The target is energy transducer TonB, from Erythrobacteraceae.

Target, numbered along the chain as shown: VPSGAMNCTVTLMRSAPLQRAPPPPPPSVPPTQAQPRNAAEWITTSDYRPSWVSREYTGTVTVSLNVGANGRVAGCNVTGGSAPQELKDASCRLIERRARFNAATRNGDDVAGTYTTSIRWQLPD

Starting nanobody, numbered the same simple way: DVQLVESGGGSVQAGGSLRLSCAASGKTSRINAMGWFRQAPGKEREGVAAGLTWDPNTYYADSVKGRFTVSLDNAENTVYLQMNSLKPEDTALYYCAAARGISSDADLFGSFKYWGQGTQVTVSS

This is the structural model for those sequences.
């Protein structure tokens, strides 16, 4: 248990003659969240299919991403949004293929994490 | 084209406040984000604060969180930046910016393509 290691460190201190102050604790590495590397490339206007444009499909898609320790998307779940289903499905497929992340970290190590984002599909001019 | 006109810059003492505003005109339909960038002498331009026209969340650089507040008035195509507790390091040319088309909250600051001419903010100690 990590708290057990901290307690052991404290209990190893004793009053011994001429000892210096105990060494400072090792620096901790704060955890970090997954951060996208290439979000502008995930979905672009070239991804509108012509039938979607002609039907004026627009709206928002909110997704929850499972980001692996390798910075790749391991899963994509639509959690909301006003867009038609075809845009929701396309958003996840495009993000799963294209997104790259700096992975979340814990104690300096890359770990799996989650990332939530929203996309607005808006007709090209 | 979208034209952006900033106002509200000026000189203040450290600890003071300023409120910037920026109105968009021209092809303002499909603006999906508005925000603020700044460039101090000898530094690269950096994103400061932004919001989406389709989502109420707002986004801030770490250096300004808690001191600056961005707000959007979609009916007037106008973005504001309330700057409180100003510091000399906030001295910079502040640019209004806007984005149109497909957008995502994952790459908000990278999506801006329309720029104002800038308004100077000077904070003296």
């Amino acid at each position: 248990v990590p708290s057990g290691a901290m307690n052991c460190t404290v209990t190893l201190m004793r009053s011994a003659p001429l000892q210096r102050a105990p060494p400072p604790p090792p620096p901790s590495v704060p955890p970090t969240q997954a951060q996208p590397r290439n979000a502008a490339e995930w979905i672009t206007t070239s991804d509108y299919r012509p039938s979607w444009v002609s039907r004026e499909y627009t709206g928002t898609v909110t997704v929850s991403l499972n980001v692996g320790a390798n910075g790749r998307v391991a899963g994509c779940n639509v959690t909301g949004g006003s867009a038609p289903q075809e845009l929701k499905d396309a958003s996840c497929r495009l993000i799963e293929r294209r997104a790259r992340f700096n992975a979340a970290t814990r104690n300096g190590d890359d770990v799996a994490g989650t990332y939530t984002t929203s996309i607005r599909w808006q007709l090209p001019d | 084209d979208v034209q952006l006109v900033e106002s509200g810059g000026g000189s203040v003492q450290a600890g003071g406040s300023l409120r910037l505003s920026c109105a968009a005109s021209g092809k303002t339909s499909r603006i999906n984000a508005m925000g603020w960038f700044r460039q101090a002498p000898g530094k690269e331009r950096e994103g400061v604060a932004a919001g989406l026209t389709w989502d109420p969340n707002t986004y801030y650089a770490d250096s300004v969180k808690g001191r600056f507040t961005v707000s959007l008035d979609n009916a007037e195509n106008t973005v504001y930046l309330q700057m409180n507790s100003l510091k000399p390091e906030d001295t910079a040319l502040y640019y209004c910016a806007a984005a149109r088309g497909i957008s995502s909250d994952a790459d908000l600051f990278g999506s801006f393509k329309y720029w104002g001419q800038g308004t100077q903010v000077t904070v003296s100690s």

Everything that follows, structures and outcomes alike, is computed by a structural model: likely, perhaps, but not measured.

We begin with one substitution in the binder's third CDR loop, D105F. By the model, this design is far less likely to bind than the parent, which here is the starting nanobody. In the parent, D105 sits against the target strand at T117 and S118: its side chain hydrogen-bonds to T117 and to the backbone of S118, and its own backbone pairs with S118. For F105 the model settles on no reliable placement, so there are no new contacts to read. A likely factor is that phenylalanine cannot make the side-chain hydrogen bonds.

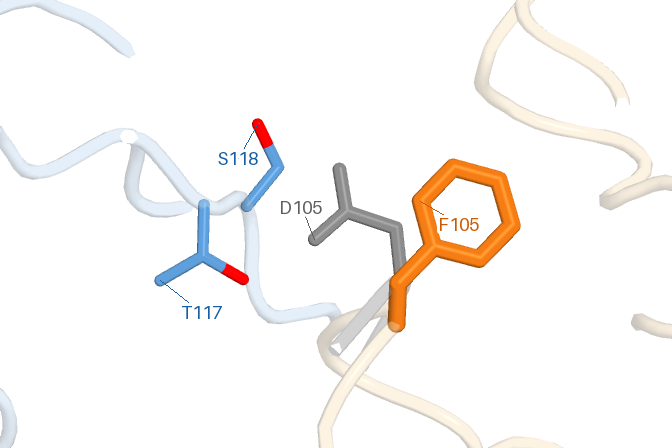
D105F laid onto the earlier design's pose, with the old side chain in gray, the new one in orange and target residues T117 and S118 in blue. The close-ups each come from a single predicted structure, whose polar contacts are dashed; the description keeps to bonds found in a majority of the models.

Next, from the same parent, comes S104I+D105F. This pair is also far less likely to bind, by the model. S104 is the neighbor of D105, and its side chain hydrogen-bonds to T117 and to the backbone of S118. Both substitutions remove polar groups from that strand, which may be part of the problem, but again no dependable pose emerges. We can't divide the blame between them.

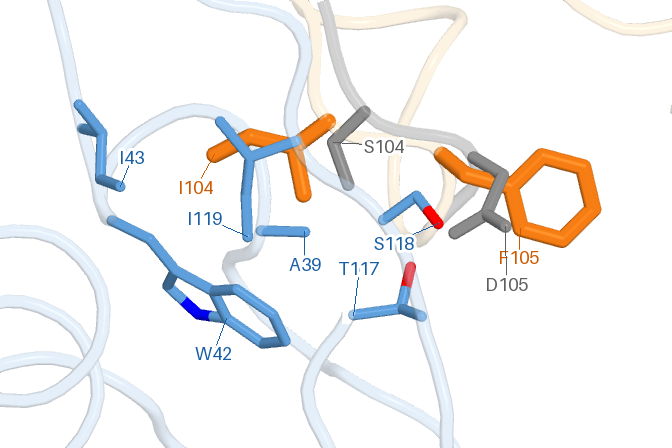
S104I and D105F, with target residues A39, W42, I43, T117, S118 and I119.

Now a gentler-looking change at the same place: D105E. The model still rates it far less likely to bind than the parent. Glutamate keeps the negative charge of aspartate and adds length. The prediction offers no trustworthy position for it beside T117 and S118, so any explanation is tentative; the extra length may not suit a spot where the shorter acid already fits.

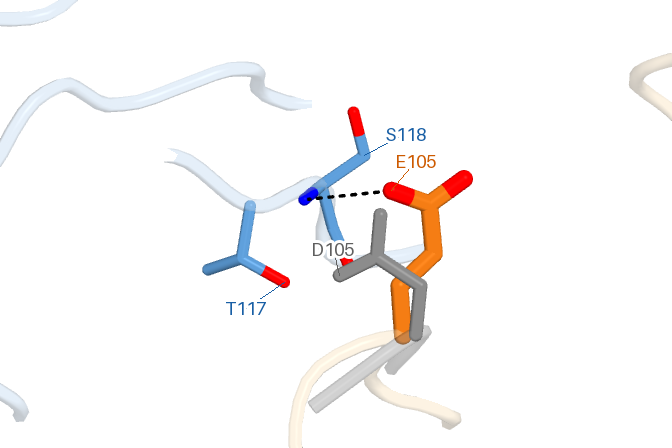
D105E, with target residues T117 and S118.

One residue along, A106M. Here too, the design is far less likely to bind, by the model. In the parent, the small A106 rests against two aromatic residues of the target, W42 on a helix and Y115 on a strand. Methionine is greasy as well, but much larger, and the model cannot place it with confidence. Our inference is crowding: the size of the side chain, rather than its polarity, is what changes most.

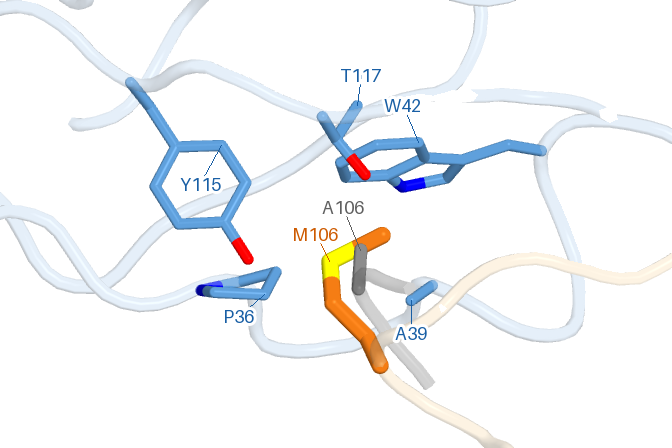
A106M, with target residues P36, A39, W42, Y115 and T117.

Back to position 105, this time with D105T. It is far less likely than the parent to bind, according to the model. Threonine is uncharged, yet it can still form hydrogen bonds, so a polar group alone does not seem enough to replace D105 opposite T117 and S118. With no reliable pose, the contacts can't tell us more.

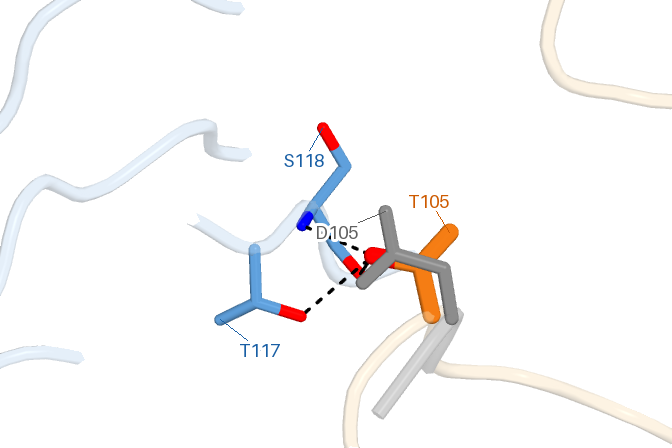
D105T, with target residues T117 and S118.

The following design joins two substitutions in the same loop, G101S+S104E. Its predicted chance of binding falls far below the parent's. G101 makes a backbone hydrogen bond to Q122, while S104 uses its side chain to reach T117 and the backbone of S118. Neither replacement gets a dependable placement. Glutamate brings both bulk and a negative charge to position 104, a plausible source of trouble, though the pair doesn't isolate it.

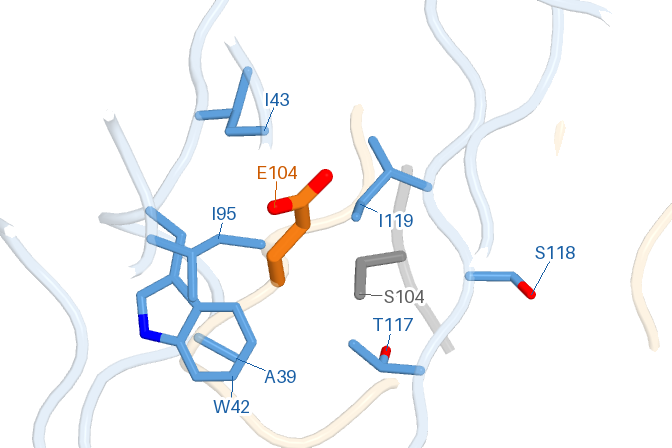
S104E laid onto the earlier design's pose, with target residues A39, W42, I43, I95, T117, S118 and I119.

Position 104 changes again, now with its other neighbor: S103I+S104I. This design is more likely to bind than the parent, by the model, so both isoleucines carry forward. I103 keeps the backbone pairing with R120 that S103 had. I104 gives up the serine's hydrogen bonds and instead nestles against W42, I43 and I119. There are costs elsewhere, including the salt bridge from R30 to D125, while A106 gains a backbone hydrogen bond to T117. A fair inference is that greasy side chains suit this nonpolar patch, though the two substitutions are not separated.

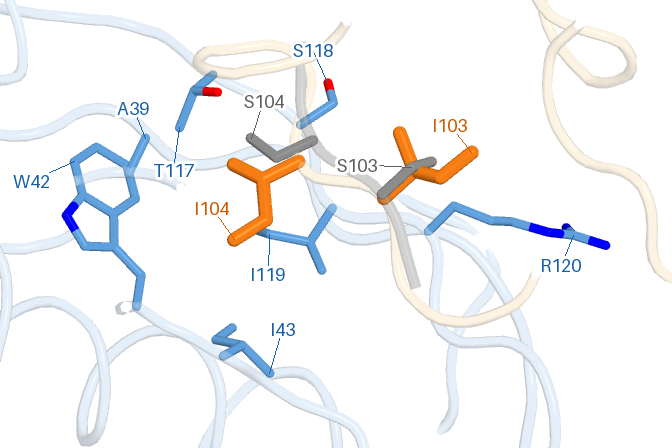
S103I and S104I, with target residues A39, W42, I43, T117, S118, I119 and R120.

With that as the parent, we move to the first CDR loop for R30S+N32D. The model makes this design far less likely to bind. R30 had lain along Q122 and L123 and hydrogen-bonded to the backbone of P124; S30 holds no steady contact with the target. N32 had touched Q122, whereas D32 forms a salt bridge with R120. That new charge pairing evidently doesn't rescue the design, and losing the long arginine's contacts may matter more, but the two changes come together.

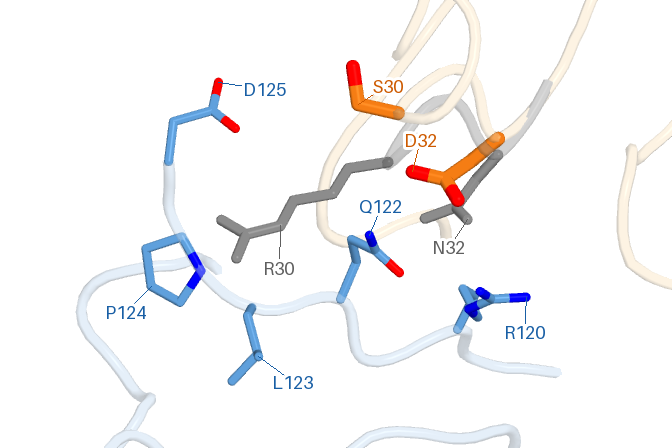
R30S and N32D, with target residues R120, Q122, L123, P124 and D125.

In the third loop again, one substitution: I103N. It leaves the design far less likely to bind than the parent, by the model. The contacts don't really explain this. I103's only direct one is through its backbone, to R120, and asparagine has a backbone too. Still, the model finds no reliable pose. Swapping a greasy side chain for a polar one may disfavor the loop, but that is a guess.

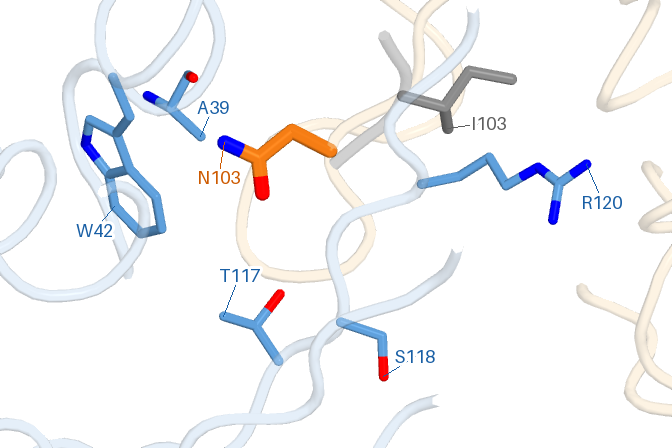
I103N laid onto the earlier design's pose, with target residues A39, W42, T117, S118 and R120.

Two neighbors change next, D105T+A106E. This design is far less likely to bind, the model says. This time we can see the contacts. T105 keeps its hydrogen bonds to S118 but loses those D105 made with T117. E106 still touches Y115 and now T117, but no longer W42. A charged glutamate in place of a small alanine beside aromatic residues looks unfavorable, although the pair leaves each contribution open.

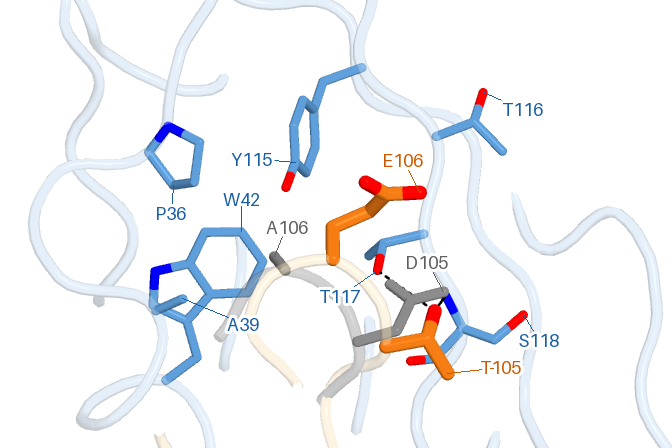
D105T and A106E, with target residues P36, A39, W42, Y115, T116, T117 and S118.

At the far end of the contacting stretch comes D107I. The result is less likely to bind than the parent, by the model, though the drop is not among the largest. I107 lies against the helix residues A39 and A40, just as D107 did. The losses are next door: I104 leaves I43, and A106 leaves W42. So greasiness here appears to buy nothing new, and the neighbors' packing suffers.

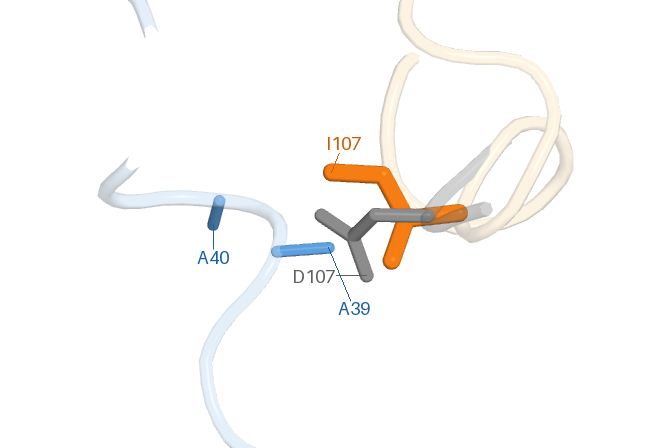
D107I, with target residues A39 and A40.

Now R100K, near the start of the third loop. The model finds this design more likely to bind than the parent, and K100 is carried forward. Both side chains are positively charged, and both form a salt bridge with the target's D125. Lysine also lies closer along D125, adding contact to the charge pairing. That modest gain in contact is the likeliest reason on view.

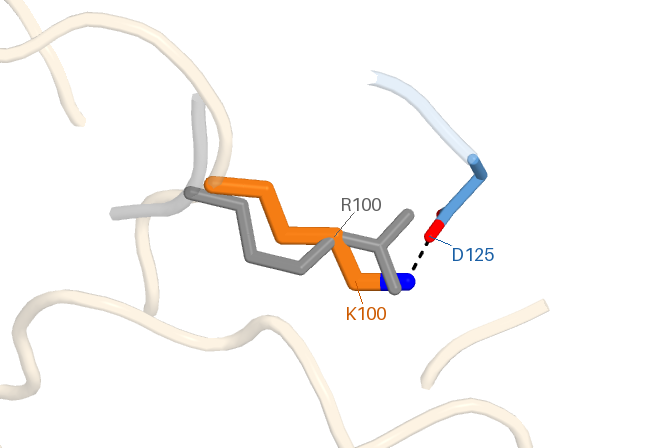
R100K, with target residue D125.

From this new parent, N32V+I104Y is less likely to bind, by the model. V32 touches Q122 just as N32 did. Y104 keeps W42 and I119, and its side chain hydrogen-bonds to the backbones of A39 and I43, but its packing on I43 goes. Around it, D105 loses T117, A106 loses W42 and D107 loses A40. The larger, more polar tyrosine may disturb its neighbors, though V32 can't be ruled out.

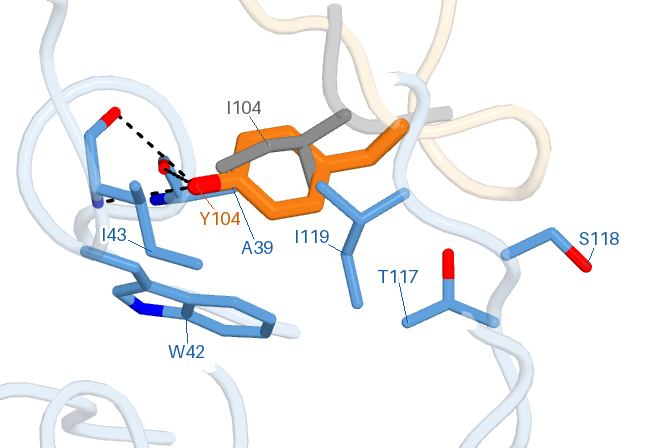
I104Y, with target residues A39, W42, I43, T117, S118 and I119.

Here D105F returns, now beside I103, I104 and K100. This design is far more likely to bind than the parent, by the model, and F105 stays. It keeps the backbone pairing with S118 and lies against that residue, while all of D105's side-chain hydrogen bonds disappear. I104 now also reaches A39 and A40, and A106 reaches T117; D107 pulls back from the helix. A nonpolar side chain may suit this greasier loop better than a charged one. The same substitution failed in the starting loop, so its surroundings seem to matter, but which neighbor makes the difference isn't isolated.

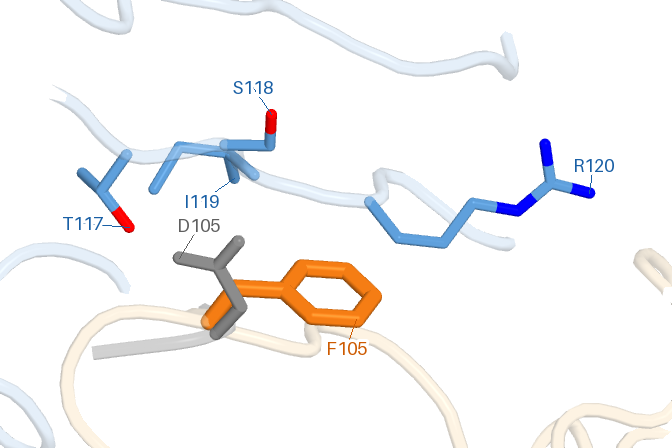
D105F, with target residues T117, S118, I119 and R120.

Beside it, D107N. By the model, this one is about as likely to bind as the parent, and the parent is kept. D107 now only grazes A39 and A40; N107 sits a little more firmly on A39. Removing the charge makes no clear difference, perhaps because the side chain has so little to do here.

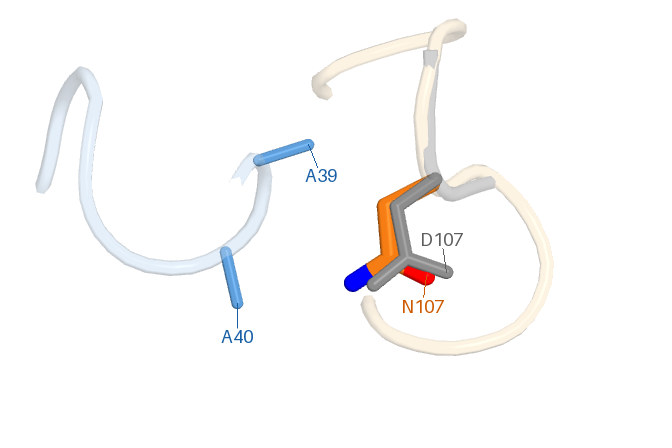
D107N, with target residues A39 and A40.

Then a pair spanning two loops, W54D+A106I. It is far less likely to bind, the model predicts. In the second CDR loop, W54 covers T60 and R120, while D54 scarcely meets R120. I106, by contrast, keeps A106's contacts and adds P36 and the target's F101. Since those extra contacts don't save the design, losing the broad tryptophan surface is a reasonable suspect, but not a proven one.

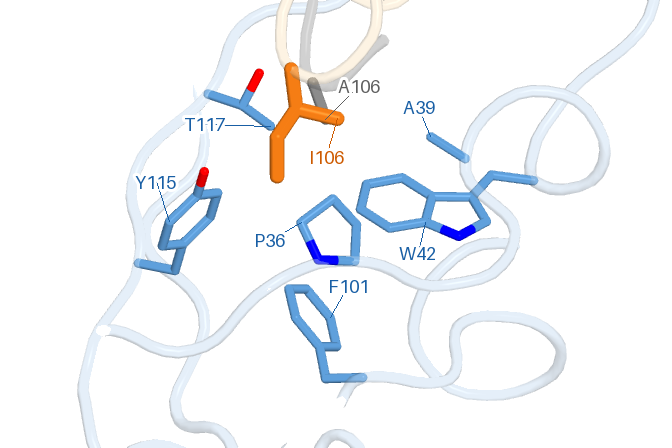
A106I, with target residues P36, A39, W42, F101, Y115 and T117.

Next, I102T in the third loop. The design becomes less likely to bind than the parent, by the model. I102 fills a pocket of contacts with I43, T44, T45, Y48 and W121. T102 keeps only W121 and adds a hydrogen bond to the backbone of Q122. The smaller, more polar side chain probably gives up too much nonpolar contact for that one bond.

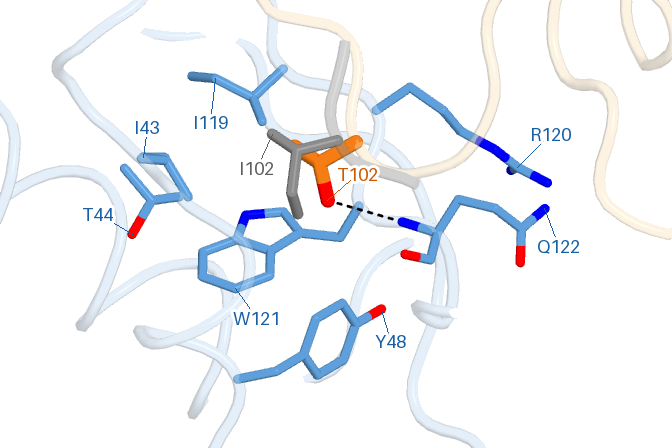
I102T, with target residues I43, T44, Y48, I119, R120, W121 and Q122.

And G101S, this time alone. It comes out about as likely to bind as the parent, by the model, and is not carried forward. G101 has only light contact with T45, R120 and Q122. S101 hydrogen-bonds to T45 and to Q122, yet the prediction hardly moves. The contacts alone don't explain why these additions count for so little.

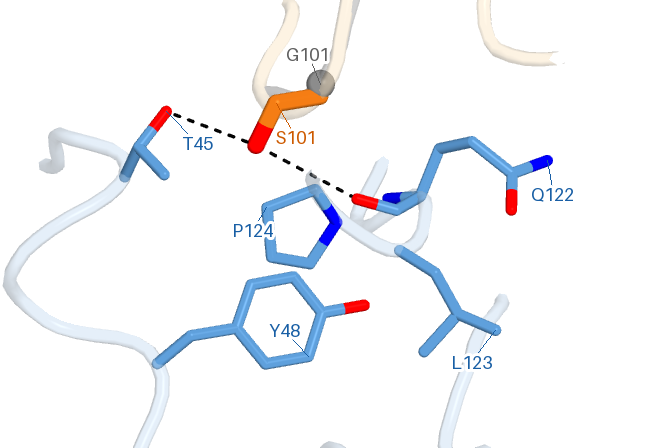
G101S, with target residues T45, Y48, Q122, L123 and P124.

So the best design overall is the parent that carries R100K+S103I+S104I+D105F, and the model rates it far more likely to bind than the starting nanobody.

Final nanobody: DVQLVESGGGSVQAGGSLRLSCAASGKTSRINAMGWFRQAPGKEREGVAAGLTWDPNTYYADSVKGRFTVSLDNAENTVYLQMNSLKPEDTALYYCAAAKGIIIFADLFGSFKYWGQGTQVTVSS

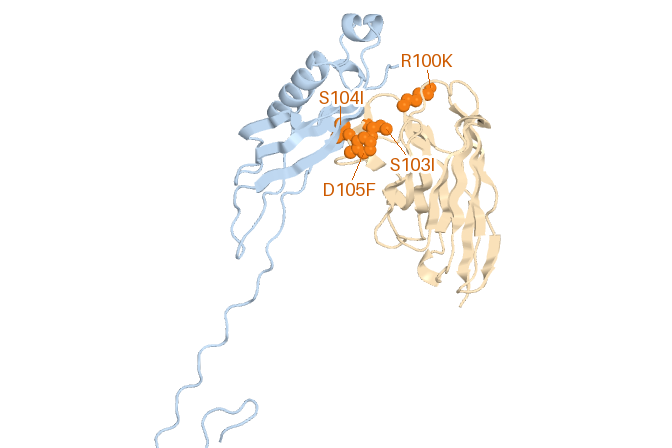
The whole final complex, with the target in pale blue, the binder in pale orange and the side chains that differ from the start as orange spheres.

What does this target want from a binder, as far as the predictions favor anything? Mostly a greasy third loop laid along the strand from Y115 to W121 and against the nearby helix. Position 102 wants a bulky nonpolar side chain; threonine is too little. Position 104 favors isoleucine, which meets W42, I43 and I119, while glutamate and tyrosine appear only in pairs that do worse. Position 103 favors isoleucine over asparagine, for reasons the contacts leave unclear.

Position 105 depends on its surroundings: phenylalanine does well beside I103, I104 and K100, but not in the starting loop, where glutamate and threonine also do poorly. Position 106 is best left as a small alanine; methionine does badly alone, and glutamate and isoleucine do badly in company. At position 100, a positive charge answers D125, with lysine favored over arginine.

Outside that loop, W54 and R30 look worth keeping, although each was replaced only alongside another change. Positions 101 and 107 are more forgiving: serine at 101 and asparagine at 107 change little, though isoleucine at 107 hurts. One loose end remains in the final model, where the binder's D1 sits near the target's D125, two like charges that would be expected to repel. Above all, avoid trading nonpolar contact for a stray polar bond, and retest a failed substitution once its neighbors have changed.